The binder covered a surface of the bacterial RNA-binding protein YhbY that ran from an early helix, through the following loop, and across the neighbouring strands and turns, mixing hydrophobic side chains with several lysines.

Target sequence: MITTKQRSQLKALANTLKPTVIIGKGDLTDNIINEIEVGLYNHEIVKVSALKSCESSARDMCDDVCRVLGCDPVIVVGNRFVVYKPTDKKDFEHLL

Starting binder, a 90-residue helical miniprotein: GKPTKEEAVKEQYEENKELILRFVKENPEEKEDVLEVLKEQLKELETAQESVNGGNEEYLGFFKSKEEAQMLADMLKEFLEELIEEVKAQ

Predicted structure:
Amino acid sequence: MITTKQRSQLKALANTLKPTVIIGKGDLTDNIINEIEVGLYNHEIVKVSALKSCESSARDMCDDVCRVLGCDPVIVVGNRFVVYKPTDKKDFEHLL
Amino acid sequence: GKPTKEEAVKEQYEENKELILRFVKENPEEKEDVLEVLKEQLKELETAQESVNGGNEEYLGFFKSKEEAQMLADMLKEFLEELIEEVKAQ
Repeated sequence: MITTKQRSQLKALANTLKPTVIIGKGDLTDNIINEIEVGLYNHEIVKVSALKSCESSARDMCDDVCRVLGCDPVIVVGNRFVVYKPTDKKDFEHLL
Repeated sequence: GKPTKEEAVKEQYEENKELILRFVKENPEEKEDVLEVLKEQLKELETAQESVNGGNEEYLGFFKSKEEAQMLADMLKEFLEELIEEVKAQ
């Protein structure tokens, strides 16, 4: 689990540099979870935004993603969440 | 060799752009909500640019210099503006 200071650093990075994954109708599917997993492997941090058609809350989806993928929540605000997981990808310069 | 931070961020944005455009093509009724999300992200980036000019130490710690951080923010802003226009065109 990342520290409060690490979370603040990751939040600043995500707000400026990270593109967003879109979740619409169908909510958090296995395909979306796989997309997030690939994003964590390639980039260590993934920002997700839920559209109005998404019935699940960002908080619930973030909790589910973290449970399934073993990643850490960085922030949940409104319809958006950010997750982090260090990657085993070779030659990757780790964020933390 | 190893990609620069700029090159890695560009690659991530290109991957995301492809997914967003495909999503809008497959879900045209959600187009306006997608545009709202992208415009919000552009606004957040513009706010972050102002923080760089003010010397935000947490954000600047990821870069070699203030100039590098500003150049990357400008590039991403332009990228997001182009993506928004492409989504509108669908």

All structures here were computed, and every outcome came from a prediction of the interface rather than a measurement. Each trial edited the best binder so far, called the parent.

## Trial 1: position 12

Once glutamine 12 was changed to phenylalanine, the predicted interaction was severely undermined. In the binder's first helix, Gln12 had hydrogen-bonded to target Lys18 and rested against Pro19 and His43. The variant could not be placed reliably on the target. A phenyl ring cannot make that bond and may have been too bulky.

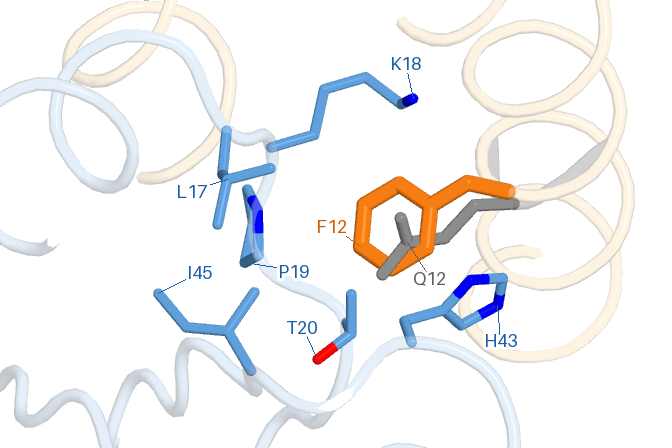
Glutamine 12 to phenylalanine near target Lys18, Pro19 and His43, with the old side chain gray, the new one orange and target residues blue. Each close-up shows one of several predicted models, with close polar atoms joined by dashes; some don't hold up in repeat predictions, and the text doesn't count them.

## Trial 2: positions 20, 45 and 72

Isoleucine 20 to valine, leucine 45 to phenylalanine and leucine 72 to asparagine gave a binder predicted to bind more weakly than the parent. Val20 sat closer against target Ile22, but Phe45 lost the leucine's contact with target Thr16, and polar Asn72 gave up target Leu17. Poorer hydrophobic cover there was a plausible cause, though no edit was tested alone.

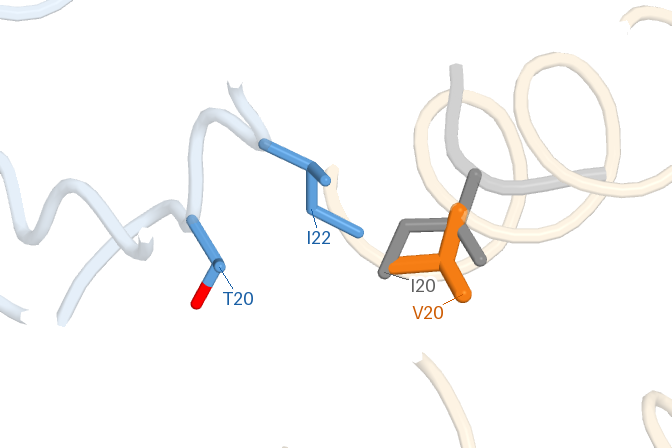
Isoleucine 20 to valine beside target Thr20 and Ile22.

## Trial 3: positions 20, 52 and 72

Together, isoleucine 20 to threonine, valine 52 to isoleucine and leucine 72 to tyrosine increased the predicted affinity. Tyr72, in the fourth helix, kept a hydrophobic surface against target Leu17, while Thr20 and Ile52 only grazed the target. Binder Gln41 traded its hydrogen bond to the target's Lys18 backbone for one to Lys47 and settled against target Thr20. No single edit could be credited, and all three were carried forward.

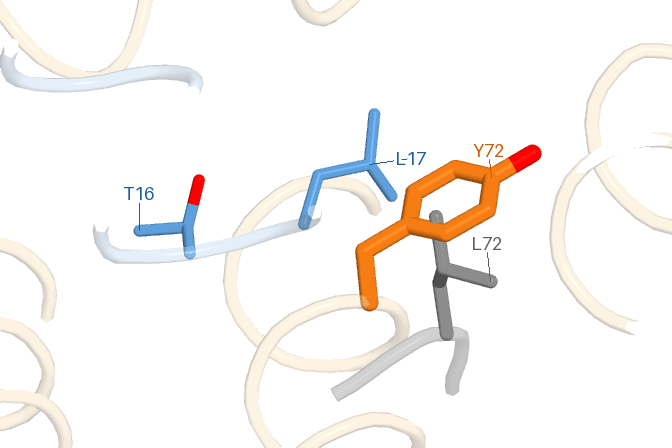
Leucine 72 to tyrosine beside target Thr16 and Leu17.

## Trial 4: positions 33, 61 and 73

The variant with aspartate 33 to valine, glycine 61 to proline and alanine 73 to isoleucine showed poorer predicted binding. Asp33, in the second helix, had lain against target Lys52; uncharged Val33 met target Leu51 instead. Ile73 reached target Thr16, and Pro61, like the glycine, only brushed target Gln9. Hydrogen bonds from binder Glu30 and Gln41 were lost, so the new hydrophobic contacts may have come at the expense of polar ones.

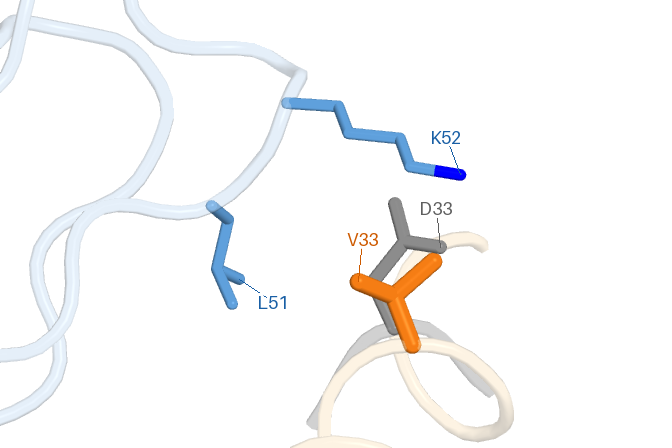
Aspartate 33 to valine near target Leu51 and Lys52.

## Trial 5: position 58

For the glutamate 58 to aspartate variant, the predicted strength of binding stayed about the same. The shorter acid, in the third helix, still hydrogen-bonded to target Ser8 and now also packed against it. Either length apparently served, and the parent was retained.

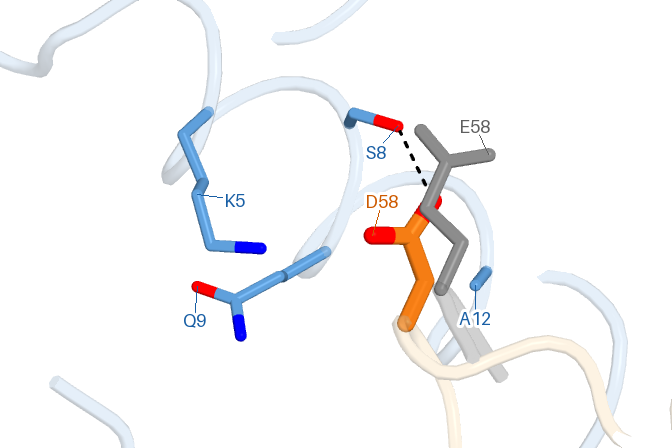
Glutamate 58 to aspartate near target Ser8 and Gln9.

## Trial 6: positions 5, 12 and 19

Lysine 5 to tyrosine, glutamine 12 to arginine and leucine 19 to alanine were jointly predicted to be highly detrimental. Arg12 reached the backbone of target Ile45, but replaced the hydrogen bond to target Lys18 with a close approach of two positive charges. Ala19 lost most of the leucine's packing on target Glu35, while Tyr5 found target Leu95. Repulsion was a reasonable suspect, though it was not isolated.

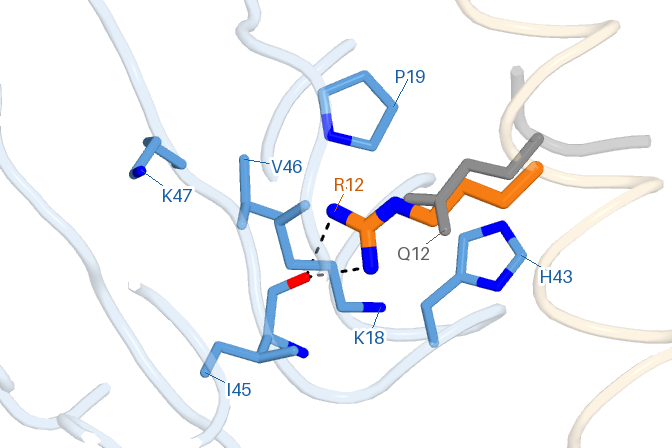
Glutamine 12 to arginine among target Lys18, His43 and Ile45.

## Trial 7: position 51

Once serine 51 was changed to alanine, the predicted interaction was greatly strengthened. Neither side chain made lasting contact with the target, so the effect was presumably indirect: alanine favors helices and may have steadied the second one. Along that helix, Glu44 gained packing on target Arg80 and Leu45 on target Thr16. Binder Tyr13 also regained target Leu17, although Val9 and Tyr59 lost contacts. This variant became the parent.

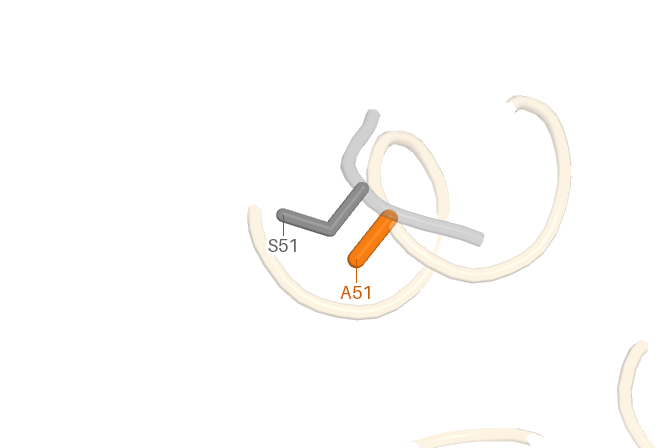
Serine 51 to alanine, with no target residue near enough to be drawn.

## Trial 8: position 61

With glycine 61 to alanine, the binder was predicted to bind far more weakly than the parent. The added methyl, in the third helix, touched target Gln9, where glycine had made no consistent contact. Meanwhile, binder Gln41, Glu44 and Leu45 lost packing on target Lys47, Arg80 and Thr16, respectively. The local contact did not explain so large a drop.

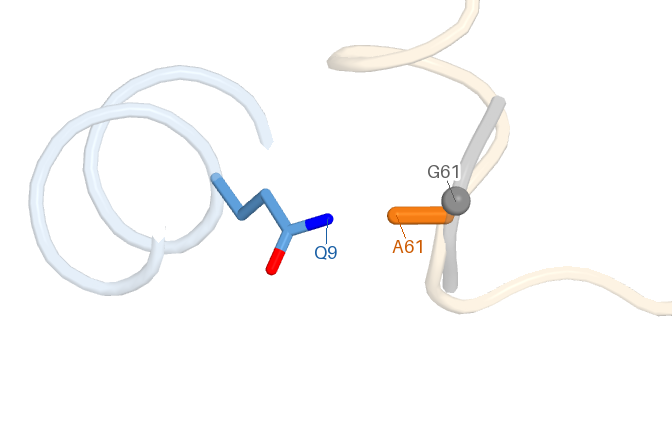
Glycine 61 to alanine beside target Gln9.

## Trial 9: position 63

Changing phenylalanine 63 to tryptophan sharply decreased the predicted affinity. From a binder loop, Phe63 had covered target Thr16 and Leu17; tryptophan covered Leu13 and Leu17 instead. Binder Tyr13 lost target Leu17, and Asp33 and Glu44 lost packing farther away. The larger ring may have shifted the binder's seating.

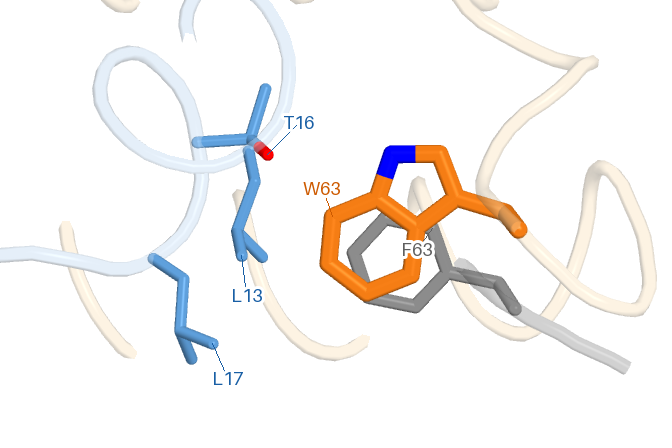
Phenylalanine 63 to tryptophan against target Leu13, Thr16 and Leu17.

## Trial 10: positions 11, 53 and 61

The variant combining glutamate 11 to alanine, asparagine 53 to arginine and glycine 61 to alanine showed better predicted binding. Positions 11 and 53 stayed clear of the target, Ala61 again met target Gln9, and binder Val9 returned to target Leu17. Since Ala61 alone had fared badly, its effect seemed to depend on the accompanying edits, for reasons the contacts did not reveal. All three entered the parent.

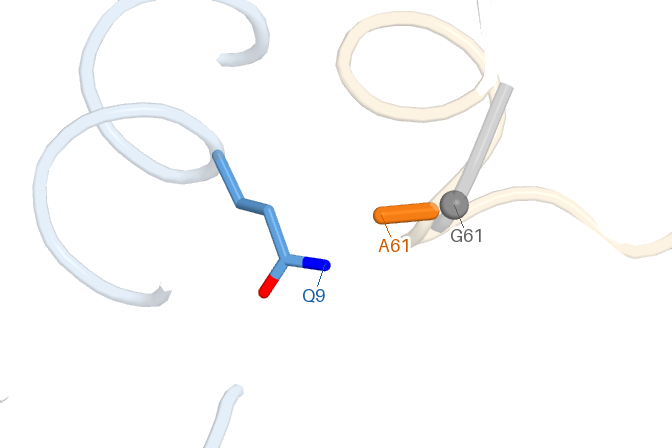
Glycine 61 to alanine next to target Gln9.

## Trial 11: positions 9, 20 and 73

For valine 9 to threonine, threonine 20 to isoleucine and alanine 73 to phenylalanine, the predicted strength of binding shrank steeply. The more polar Thr9 let go of target Leu17, Ile20 remained marginal, and Phe73 reached target Thr16. Binder Tyr13 also lost its hold on target Leu17, and Gln12 its bond to target Lys18, suggesting that the first helix had loosened.

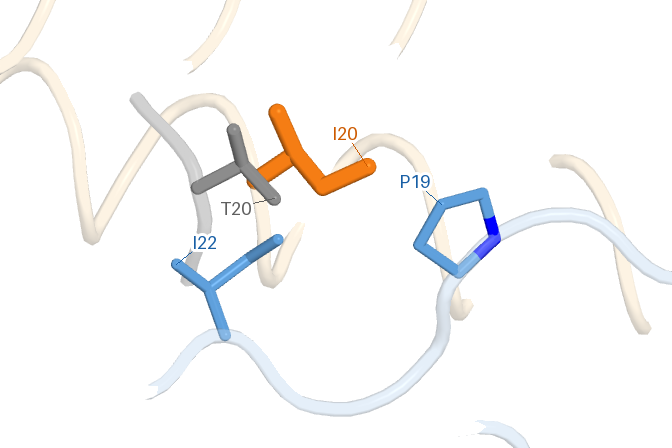
Threonine 20 to isoleucine near target Pro19 and Ile22.

## Trial 12: positions 48, 62 and 73

For alanine 48 to lysine, phenylalanine 62 to aspartate and alanine 73 to threonine, the computed verdict was strongly unfavorable. No dependable model of the complex emerged. In the parent, Ala48 had rested on target Asn15, Ala73 had skimmed Thr16, and the loop residue Phe62 had nestled among target Gln9, Leu10, Leu13, Leu95 and Leu96. Putting a charge among those leucines was the likeliest problem, though the other edits could have contributed.

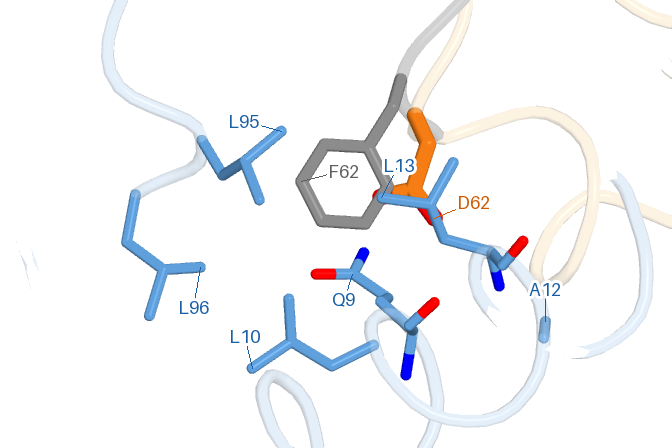
Phenylalanine 62 to aspartate, laid onto the parent's pose, among target Leu10, Leu13, Leu95 and Leu96.

## Trial 13: positions 36, 37 and 63

Once glutamate 36 to aspartate, valine 37 to alanine and phenylalanine 63 to leucine were made, the predicted interaction was badly undermined. Each side chain became smaller and lost contact. Asp36 dropped the salt bridge to target Lys52, Ala37 gave up snug packing on target Ile22 and Ser49, and Leu63 kept target Leu17 but not Leu13 or Thr16. The losses may have added up.

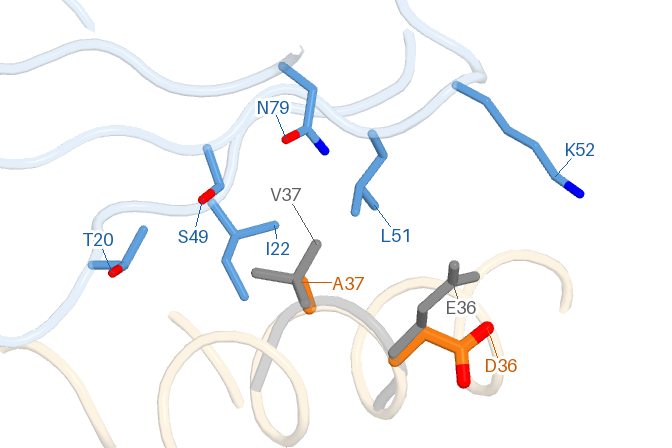
Valine 37 to alanine and glutamate 36 to aspartate near target Ile22, Ser49 and Lys52.

## Trial 14: positions 16, 37 and 76

With asparagine 16 to glutamine, valine 37 to threonine and leucine 76 to methionine, the binder was expected to bind much more weakly. Gln16 preserved the hydrogen bond to the target's Thr20 backbone. Thr37, however, lost target Ile22, and Met76 moved from target Leu17 to Pro19. Threonine resembles valine in shape, so its hydroxyl may have suited this hydrophobic spot poorly.

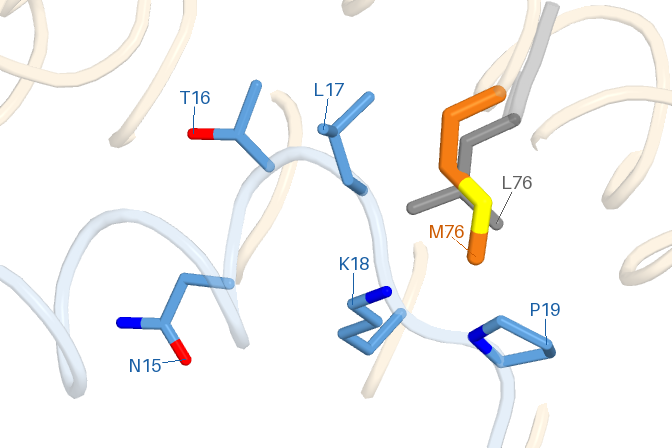
Leucine 76 to methionine near target Leu17 and Pro19.

## Trial 15: position 36

Changing glutamate 36 to valine did not appreciably alter the predicted affinity, and the parent stayed. The salt bridge to target Lys52 disappeared, while binder Glu44 gained a hydrogen bond to target Asn15. The bridge thus looked dispensable, perhaps because binder Asp33 also served that lysine. By inference, trial 13 had suffered more from its other edits.

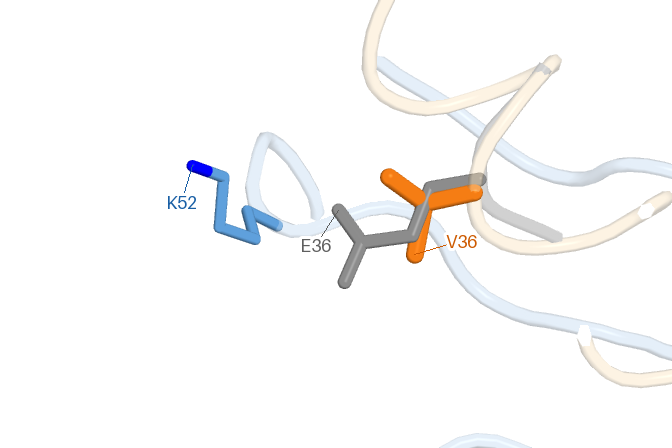
Glutamate 36 to valine beside target Lys52.

## Trial 16: positions 44, 48 and 61

The variant with glutamate 44 to aspartate, alanine 48 to proline and alanine 61 to proline showed much poorer predicted binding. Asp44 kept the salt bridge to target Arg80 but lost packing on it and on Asn15. Pro48 only skimmed target Asn15, while Pro61 still met target Gln9. Proline lacks the backbone amide hydrogen that helices use, so distortion was a plausible contributor.

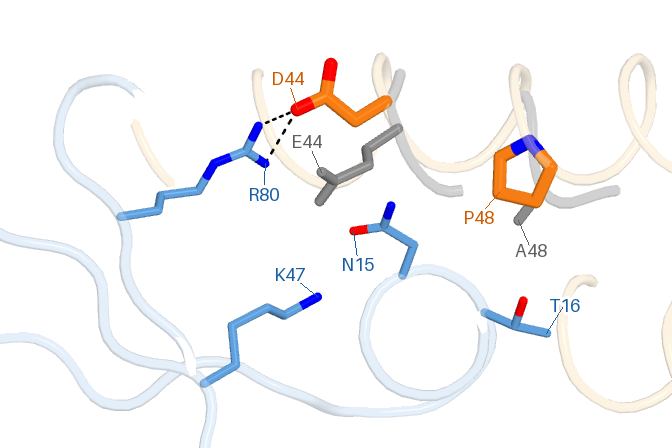
Glutamate 44 to aspartate and alanine 48 to proline near target Asn15 and Arg80.

## Trial 17: positions 44, 63 and 76

For glutamate 44 to lysine, phenylalanine 63 to tyrosine and leucine 76 to phenylalanine, the predicted strength of binding declined. Lys44 put a positive charge beside target Arg80, where there had been a salt bridge, and Tyr63 retained only target Leu17. Phe76 spread across the target from Thr16 to Pro19, but any benefit was apparently outweighed.

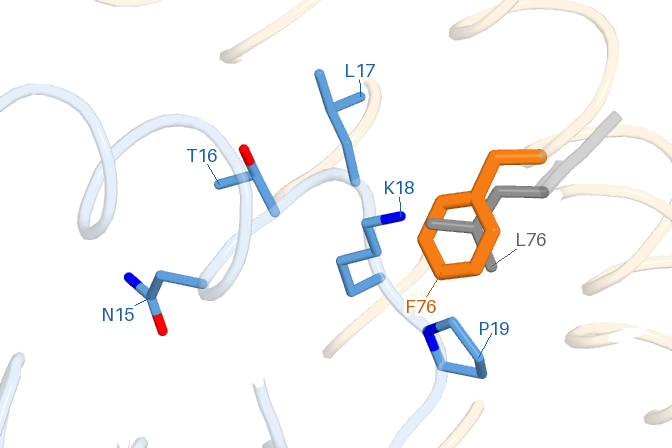
Leucine 76 to phenylalanine along target Thr16, Leu17, Lys18 and Pro19.

## What the target favored

The best design came from trial 10 and was confidently modelled, with far better predicted binding than the start. It carried Ala11, Thr20, Ala51, Ile52, Arg53, Ala61 and Tyr72.

Final binder: GKPTKEEAVKAQYEENKELTLRFVKENPEEKEDVLEVLKEQLKELETAQEAIRGGNEEYLAFFKSKEEAQMYADMLKEFLEELIEEVKAQ

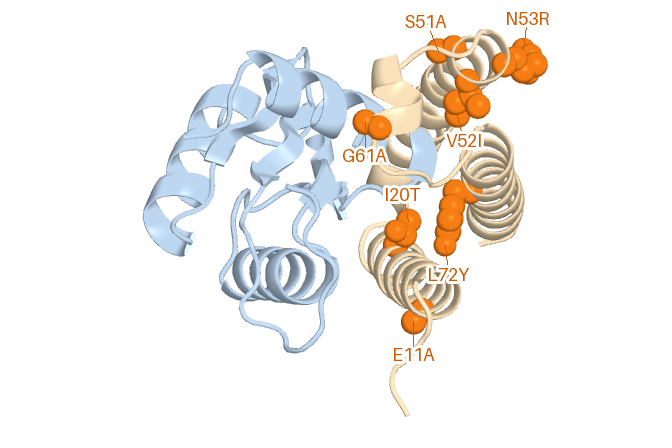
The final complex, with the target pale blue, the binder pale orange and side chains that differ from the start as orange spheres.

The predictions favored hydrophobic cover for target Leu17, supplied by binder Val9, Tyr13, Phe63, Tyr72 and Leu76. They favored phenylalanine at binder position 62, among the target's leucines, and at 63, where tryptophan alone did harm. Around target Ile22 and Leu51, binder Phe23, Val34 and Val37 provided further nonpolar packing.

The polar contacts called for well-matched partners: binder Gln12 for target Lys18, Asn16 for the Thr20 backbone, Gln41 for Lys47, and the acids Asp33 and Glu44 for Lys52 and Arg80. Binder positions 36 and 58 tolerated the changes made singly, and Ala51 helped without touching the target.

The predictions argued against a phenyl ring at binder position 12. More tentatively, since these edits came in combinations, they disfavored positive charges facing target Lys18 or Arg80, polar groups at the hydrophobic contacts, and prolines within the binder's helices.